# An antibody Fv against the phosphocarrier protein HPr

The starting design is an antibody Fv that sits across two helices of HPr, a phosphocarrier protein from Bacillales, and reaches a neighbouring loop and strand.

Target sequence, possibly one domain of the protein: MIEKKVVVGLPHGLHARPAANFVKLATTFKSEIKLVKNEKEANGKSIMGVMASAIAKGDEISLVANGVDEAEAIAALEKVLLEEE

Starting design: VH: DVQLQESGPSLVKPSQTLSLTCSVTGDSISKDYFSWIRKFPGNRLEYMGYVNYDGITHYNPSLKSRISITRDTSKNQYYLDLNSVTTEDTATYYCANVDLDYWGQGTLVTVSA VL: DIVLTQSPATLSVTPGNSVSLSCRASQSVLILLHWYQQKSHESPRLLIKAADERESGIPSRFSGSGSGTDFTLSINSVETEDFGMYFCQQALYIPVTFGGGTKLEIK

Predicted complex (target, then binder):
């Protein structure tokens, strides 16, 4: 299990299209994926959970991956949250 | 464990507002958010929407002009208001957590003159 | 909206026999397809999440498979407690949507 704190760089946060993109990418990994904000956990493979977390630009959140490909998952998903190319 | 219980009137007249309450109890209620779902006669299920702890909502576009979901965090209660109902809104209404892992027992609401 | 088509609409089975229930999505939902059971006078109960992940407390006779557009719920050696409705739900696209259900009944 890897936990990494990320300051979200997405200009409009993790909503609608960015949320769908995050969930699609998270689903390609076998690891369990979680987003944690203010002690509230969201399933990173759940579109409703991710949207309901209301993660905004500048939020510090924890990205958690647990599974056989957890390192790859963290690396890829962190880039999405940072708005990296 | 978390328990969910829907309550409200079982009969509503057309053009009125359908108002339901979801009462939430249990050890994990502070870590979750809640949704409303309905099941029509004939077994068609429809996701209606959610509200998070900040009051941010998401509604099914098919309902967004008529639906309001609110909450009272001090009572651990979540509310559904559906305006201007017709007989087509007759359904069993459920609350559930946002991921739909666990559901209340449901309450049948009939819309009839 | 994503349409989920479940077949057959009704499945009659003698307890002890095995069955498969089908769910087809109108476009790929990857593996984000969940299965629910709803018995008479009960609320829906999550059985399988993410196509093949059995929920805690669900008997091992239940299993799920599939990806993309075609998904299957299998029940090996059906027991009398298994009769009821079964729904699939896609969890990739907003709004999340459900299939029309398959009724599992005693033959």
């Amino acid at each position: 299990m890897i936990e990494k704190k990320v300051v979200v760089g997405l200009p409009h946060g993790l909503h609608a299209r960015p949320a769908a993109n995050f969930v699609k990418l998270a689903t390609t990994f076998k690891s369990e994926i979680k987003l944690v904000k203010n002690e509230k956990e969201a399933n990173g493979k759940s579109i409703m959970g991710v949207m309901a977390s209301a993660i905004a630009k500048g939020d510090e959140i924890s990205l958690v991956a647990n599974g056989v490909d957890e390192a790859e998952a963290i690396a890829a998903l962190e880039k999405v949250l940072l708005e990296e190319e | 464990d978390v328990q969910l219980q829907e309550s409200g009137p079982s009969l509503v007249k057309p053009s009125q507002t359908l108002s339901l309450t979801c009462s939430v109890t249990g050890d994990s209620i502070s870590k979750d958010y809640f949704s409303w779902i309905r099941k029509f006669p004939g077994n068609r299920l429809e996701y209606m929407g959610y509200v998070n702890y900040d009051g941010i909502t998401h509604y099914n576009p098919s309902l967004k002009s008529r639906i309001s979901i609110t909450r009272d965090t001090s009572k651990n209660q979540y509310y559904l208001d559906l305006n201007s109902v017709t007989t087509e809104d007759t359904a069993t209404y459920y609350c559930a957590n946002v991921d739909l892992d666990y559901w209340g027992q449901g309450t049948l609401v009939t819309v009839s003159a | 909206d994503i349409v989920l088509t479940q077949s057959p609409a009704t499945l009659s089975v003698t307890p002890g026999n095995s069955v498969s229930l089908s769910c087809r999505a109108s476009q790929s939902v990857l593996i984000l397809l969940h299965w629910y059971q709803q018995k008479s006078h009960e609320s829906p109960r999550l059985l399988i999440k993410a196509a093949d992940e059995r929920e805690s407390g669900i008997p091992s006779r239940f299993s799920g498979s599939g990806s993309g557009t075609d998904f299957t719920l299998s029940i090996n050696s059906v027991e009398t407690e298994d009769f009821g409705m079964y729904f699939c739900q896609q969890a990739l696209y907003i709004p999340v949507t459900f299939g029309g259900g398959t009724k599992l009944e005693i033959k």

All structures and binding changes here are computed predictions, unconfirmed by measurement. Binder residues carry H: for the heavy chain or L: for the light chain, and target residues have no prefix. Numbering runs sequentially along each chain.

One target helix presents M48 to H:Y47, H:V98, L:I94 and L:V96. Further along it, H:Y50 hydrogen-bonds to the backbone of M51 and A52, and H:N52 to that of A52. H:Y33 and H:Y53 lie against K40 in the strand, while H:D99 bonds to S46 in the loop. The light chain covers K24 and T27 on the other helix.

## Around the helix bearing M48, M51 and A52

The first mutant pairs H:Y50Q in CDR-H2 with L:L32V in CDR-L1 and is expected to hurt binding badly. The original tyrosine both covers M51 and A52 and bonds to their backbone, while the leucine rests on T27. The mutant cannot be placed reliably on the target. Losing the aromatic ring is a plausible cause, though the shorter valine may contribute.

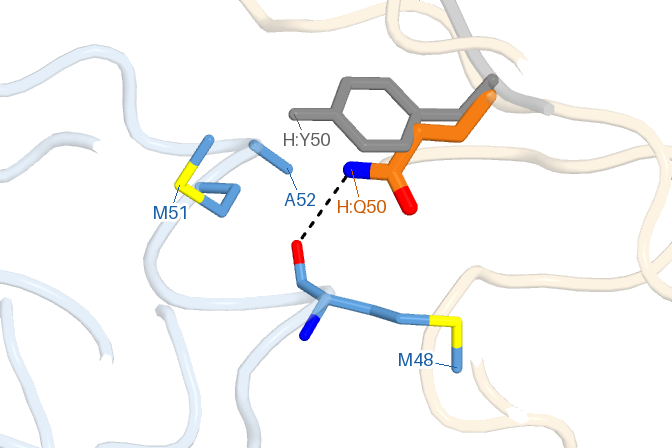
H:Y50Q is shown with the old side chain in gray, the new one in orange, and target residues M48, M51 and A52 in blue. Throughout, dashed lines are the polar contacts of just the one model drawn; some don't hold up in repeat predictions, and the text doesn't count them.

H:N52R, also in CDR-H2, is expected to hurt greatly. Asparagine fits against A52 and bonds to its backbone, whereas arginine yields no dependable model of the complex. A long, charged side chain probably cannot reproduce such a close polar contact.

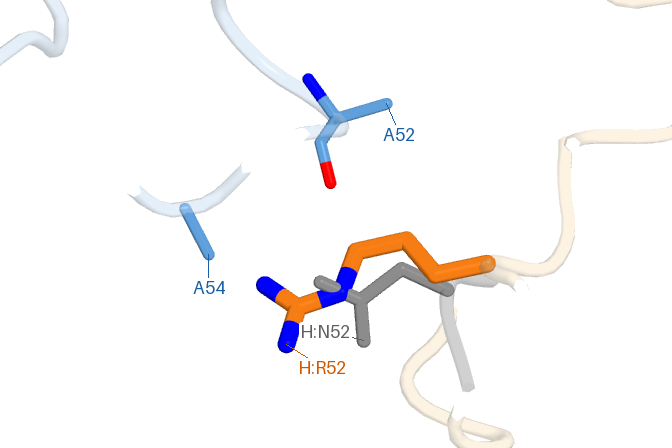
H:N52R is shown beside target residues A52 and A54.

In CDR-L3, L:I94A is expected to help. Isoleucine touches I47 and M48; alanine lies against M51 instead, and neighbouring L:Y93 gains a hydrogen bond to K24. Trimming the branched side chain may let the loop settle more comfortably against both helices. This mutant becomes the working design, on which further swaps are made and judged.

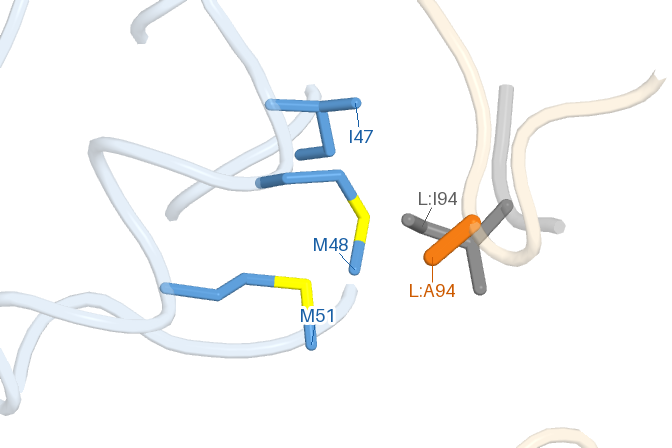
L:I94A is shown with target residues I47, M48 and M51.

The CDR-H2 swap H:D54L is expected to hurt severely. The aspartate has no persistent contact with the target, yet with leucine the binding arrangement becomes uncertain. The contacts do not explain this result.

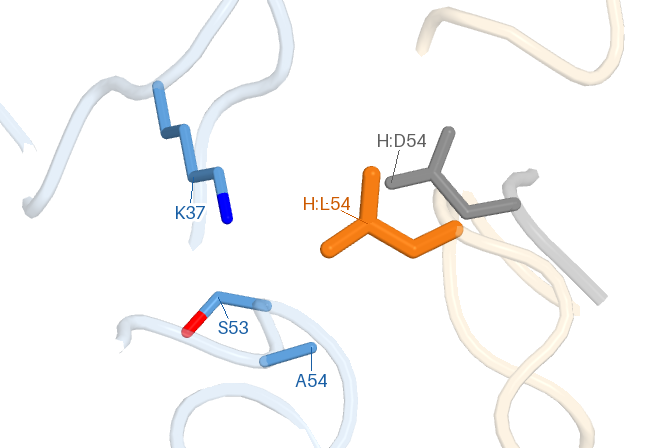
H:D54L is overlaid on the earlier design's pose, near target residues K37, S53 and A54.

Enlarging a CDR-H1 ring with H:Y33W is expected to hurt a great deal. Tyrosine spans K40 and A52, linking strand and helix, while the tryptophan mutant has no reliable placement. The space may be too narrow for an indole ring. The working design still carries only L:I94A.

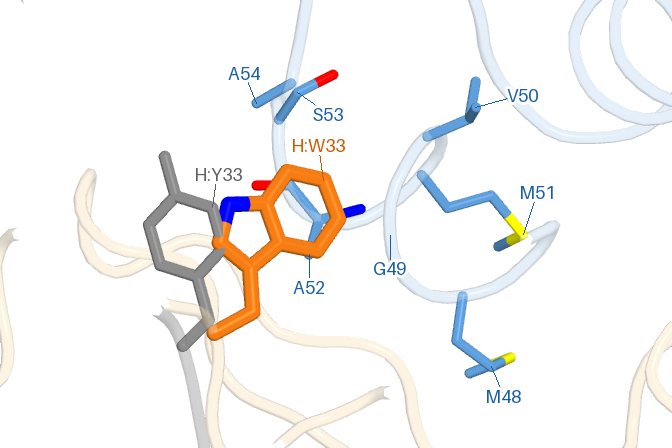
H:Y33W is overlaid on the earlier design's pose, alongside target residues M48 through A54.

Together, H:H58Y in CDR-H2 and L:E55M in CDR-L2 are expected to help. Histidine reaches only M51, but tyrosine covers M48 as well. Position L:55 makes no lasting target contact in either form. Aromatic rings pair well with methionine's flexible, polarizable side chain, which suggests an explanation, although neither swap is tested alone. Both enter the working design.

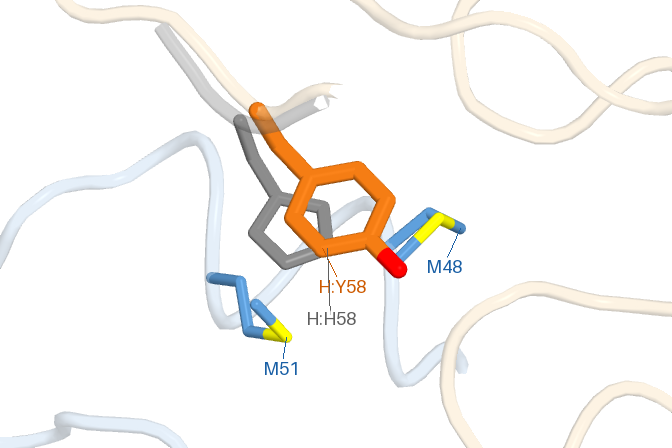
H:H58Y is shown with target residues M48 and M51.

## The K24–T27 patch and the neighbouring methionines

The CDR-L1 pair L:I31L and L:L32F is expected to hurt sharply. Both original residues rest on T27. Afterwards, phenylalanine spreads across V23, K24 and T27, but L:L31 loses steady contact, L:L92 leaves V23, and L:Y93 gives up both its packing and its hydrogen bond with K24. The larger ring may gain its surface at its neighbours' expense.

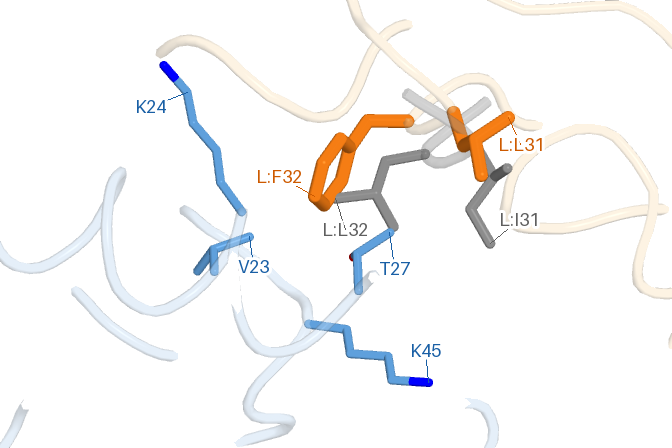
L:I31L and L:L32F are shown with target residues V23, K24, T27 and K45.

Combining H:Y50K with the CDR-H3 swap H:D99P is expected to hurt heavily. In the working design, H:Y50 covers M48, M51 and A52 while bonding to the helix backbone, and H:D99 bonds to S46. No trustworthy complex emerges for the mutant. Lysine would bring charge onto a nonpolar patch, and proline has no side-chain group to bond with serine, so either could be responsible.

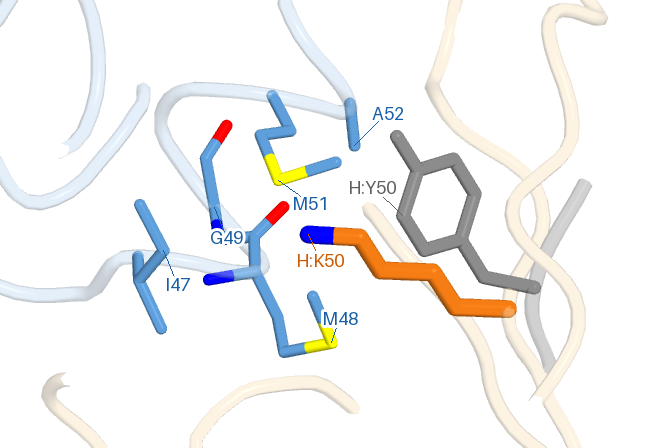
H:Y50K is overlaid on the earlier design's pose, with target residues I47, M48, G49, M51 and A52.

A mutant carrying H:Y53Q in CDR-H2 and L:A94F is expected to hurt considerably. Glutamine keeps the tyrosine's contact with K40. Phenylalanine adds M48 to alanine's contact with M51, but H:Y58 loses M48. The two rings may compete for that methionine, which would fit the earlier preference for alanine over isoleucine, though the swaps are not separated.

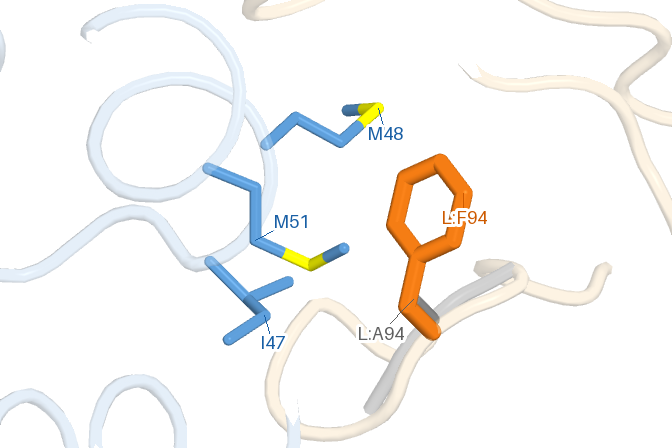
L:A94F is shown beside target residues I47, M48 and M51.

H:Y50F with L:L32Y is expected to hurt badly. Phenylalanine still covers M48, M51 and A52, but without the hydroxyl it cannot bond to the backbone. The new light-chain tyrosine keeps leucine's contact with T27, reaches V23 and K45, and hydrogen-bonds to T27 and the V23 backbone. These additions may fail to repay the lost hydroxyl, or a large ring at L:32 may itself be costly.

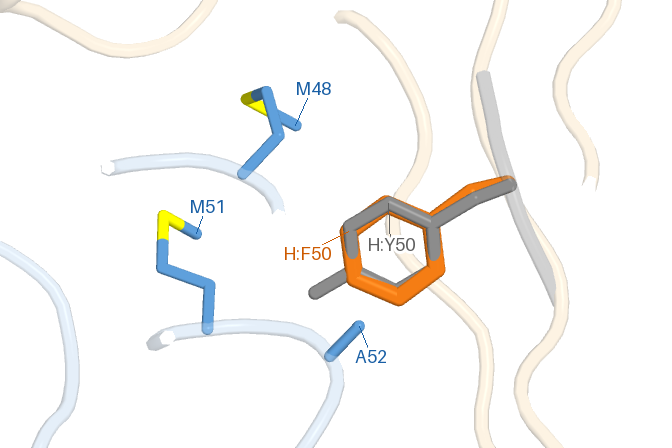
H:Y50F is shown with target residues M48, M51 and A52.

## The polar contacts at K40, K24 and S46

Little net change is expected from H:Y53S together with L:L30F in CDR-L1. Serine only grazes K40, where tyrosine lies against it, and phenylalanine extends leucine's coverage of K24 and T27 to T28. Nearby, L:L32 gains V23, while L:L92 and L:Y93 pick up A20 and lose their respective contacts with V23 and K24. Gains and losses appear to balance, and neither swap is kept.

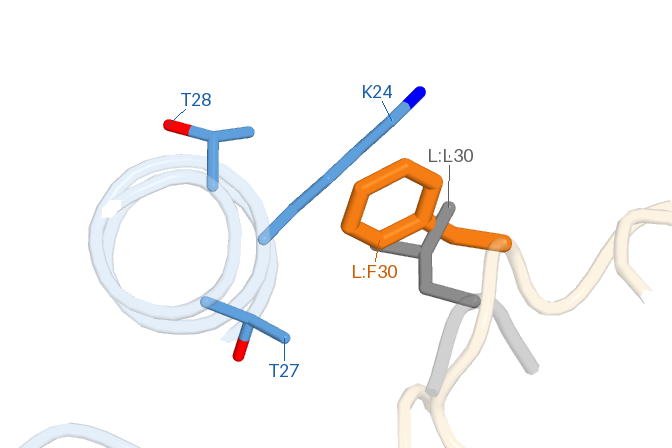
L:L30F is shown with target residues K24, T27 and T28.

H:D99S, paired with L:Y93I in CDR-L3, is expected to hurt greatly. Serine preserves the hydrogen bond to S46, and H:K31 gains a backbone-to-backbone bond with E41. Isoleucine, however, loses the tyrosine's packing and hydrogen bond at K24, and L:L92 leaves V23. Since the previous mutant tolerates similar losses, the missing compensation at A20 or the removal of aspartate's charge may matter here.

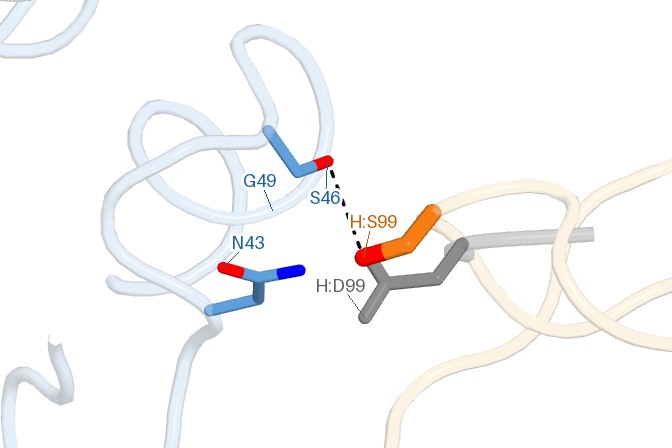
H:D99S is shown near target residues N43, S46 and G49.

On its own, H:Y53H is expected to leave binding about the same. Histidine lies against K40 much as tyrosine does, suggesting that this contact does not specifically need a phenol ring. The working design retains tyrosine.

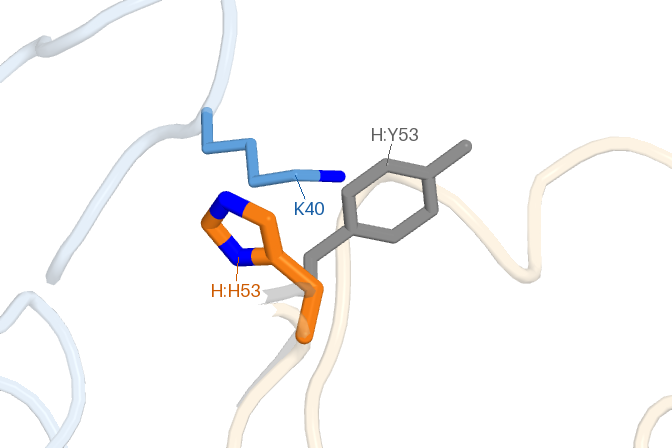
H:Y53H is shown beside target residue K40.

## Where the S46 loop meets the helix

H:V98I in CDR-H3 and L:A91G in CDR-L3 are jointly expected to help. Valine touches M48 and G49; isoleucine, one carbon larger, also reaches A52. Alanine at L:91 only brushes K45, S46 and I47, and glycine keeps faint contact with K45 and I47. Isoleucine may fill space above the helix's small residues while glycine eases the fit at the loop, but their shares are unknown. Both are carried forward.

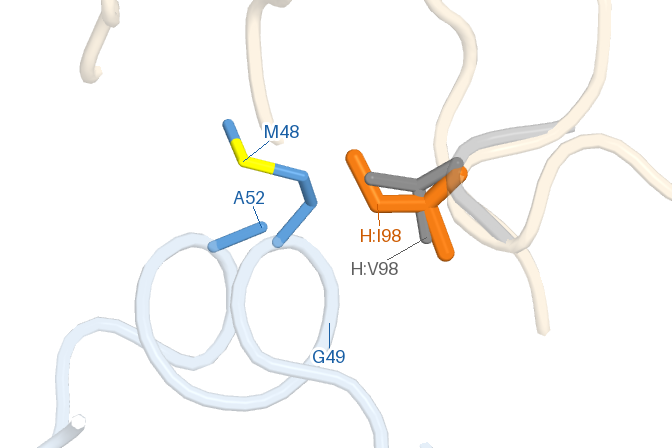
H:V98I is shown with target residues M48, G49 and A52.

The combination of H:Y50S and L:G91E is expected to hurt severely. Serine scarcely reaches A52, giving up the tyrosine's packing and backbone bonds. Glutamate goes beyond glycine's glancing contacts to bond with S46, but H:D99 loses its own bond there, suggesting competition between the carboxylates. H:Y33 also loses K40 and H:I98 loses G49, although L:L30 gains T27. The working design is unchanged.

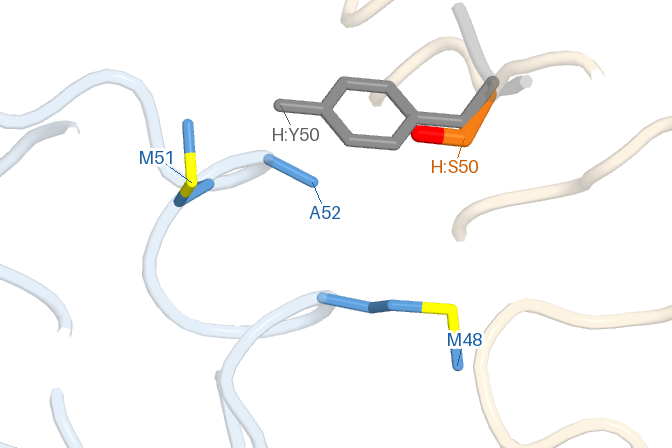
H:Y50S is shown with target residues M48, M51 and A52.

## The interface as a whole

The best design carries H:H58Y, H:V98I, L:E55M, L:A91G and L:I94A, and is predicted to bind far better than the start.

Final design: VH: DVQLQESGPSLVKPSQTLSLTCSVTGDSISKDYFSWIRKFPGNRLEYMGYVNYDGITYYNPSLKSRISITRDTSKNQYYLDLNSVTTEDTATYYCANIDLDYWGQGTLVTVSA VL: DIVLTQSPATLSVTPGNSVSLSCRASQSVLILLHWYQQKSHESPRLLIKAADERMSGIPSRFSGSGSGTDFTLSINSVETEDFGMYFCQQGLYAPVTFGGGTKLEIK

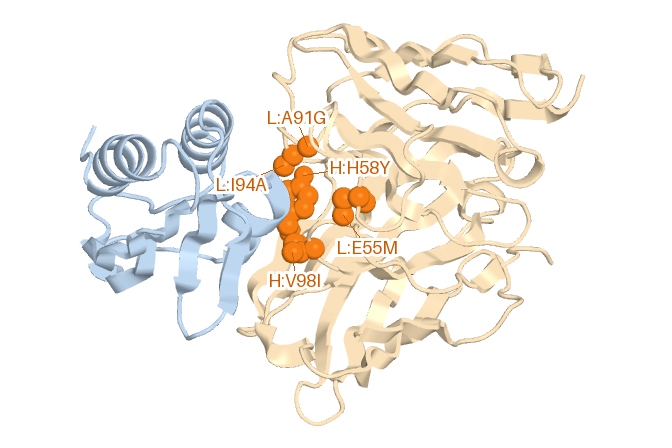
The final complex is shown with the target in pale blue, the binder in pale orange, and side chains that differ from the start as orange spheres.

The predictions favor a fitted, largely nonpolar surface over M48, G49, M51 and A52, secured by hydrogen bonds to the helix backbone. Tyrosine at H:50 supplies both ring and hydroxyl, and every mutant replacing it fares much worse, though always with a second swap. Around it, the favored residues are a compact asparagine at H:52, tyrosines at H:33 and H:58, isoleucine at H:98, and small side chains at L:91 and L:94.

Toward the edges, the predictions favor keeping H:D99 at S46, L:Y93 at K24, the aliphatic L:I31 and L:L32 at T27, and H:D54 despite its lack of steady contact. H:53 tolerates some variety. They argue against long or charged replacements at H:50 and H:52, tryptophan at H:33, and bulky additions whose new contacts come at a neighbour's expense.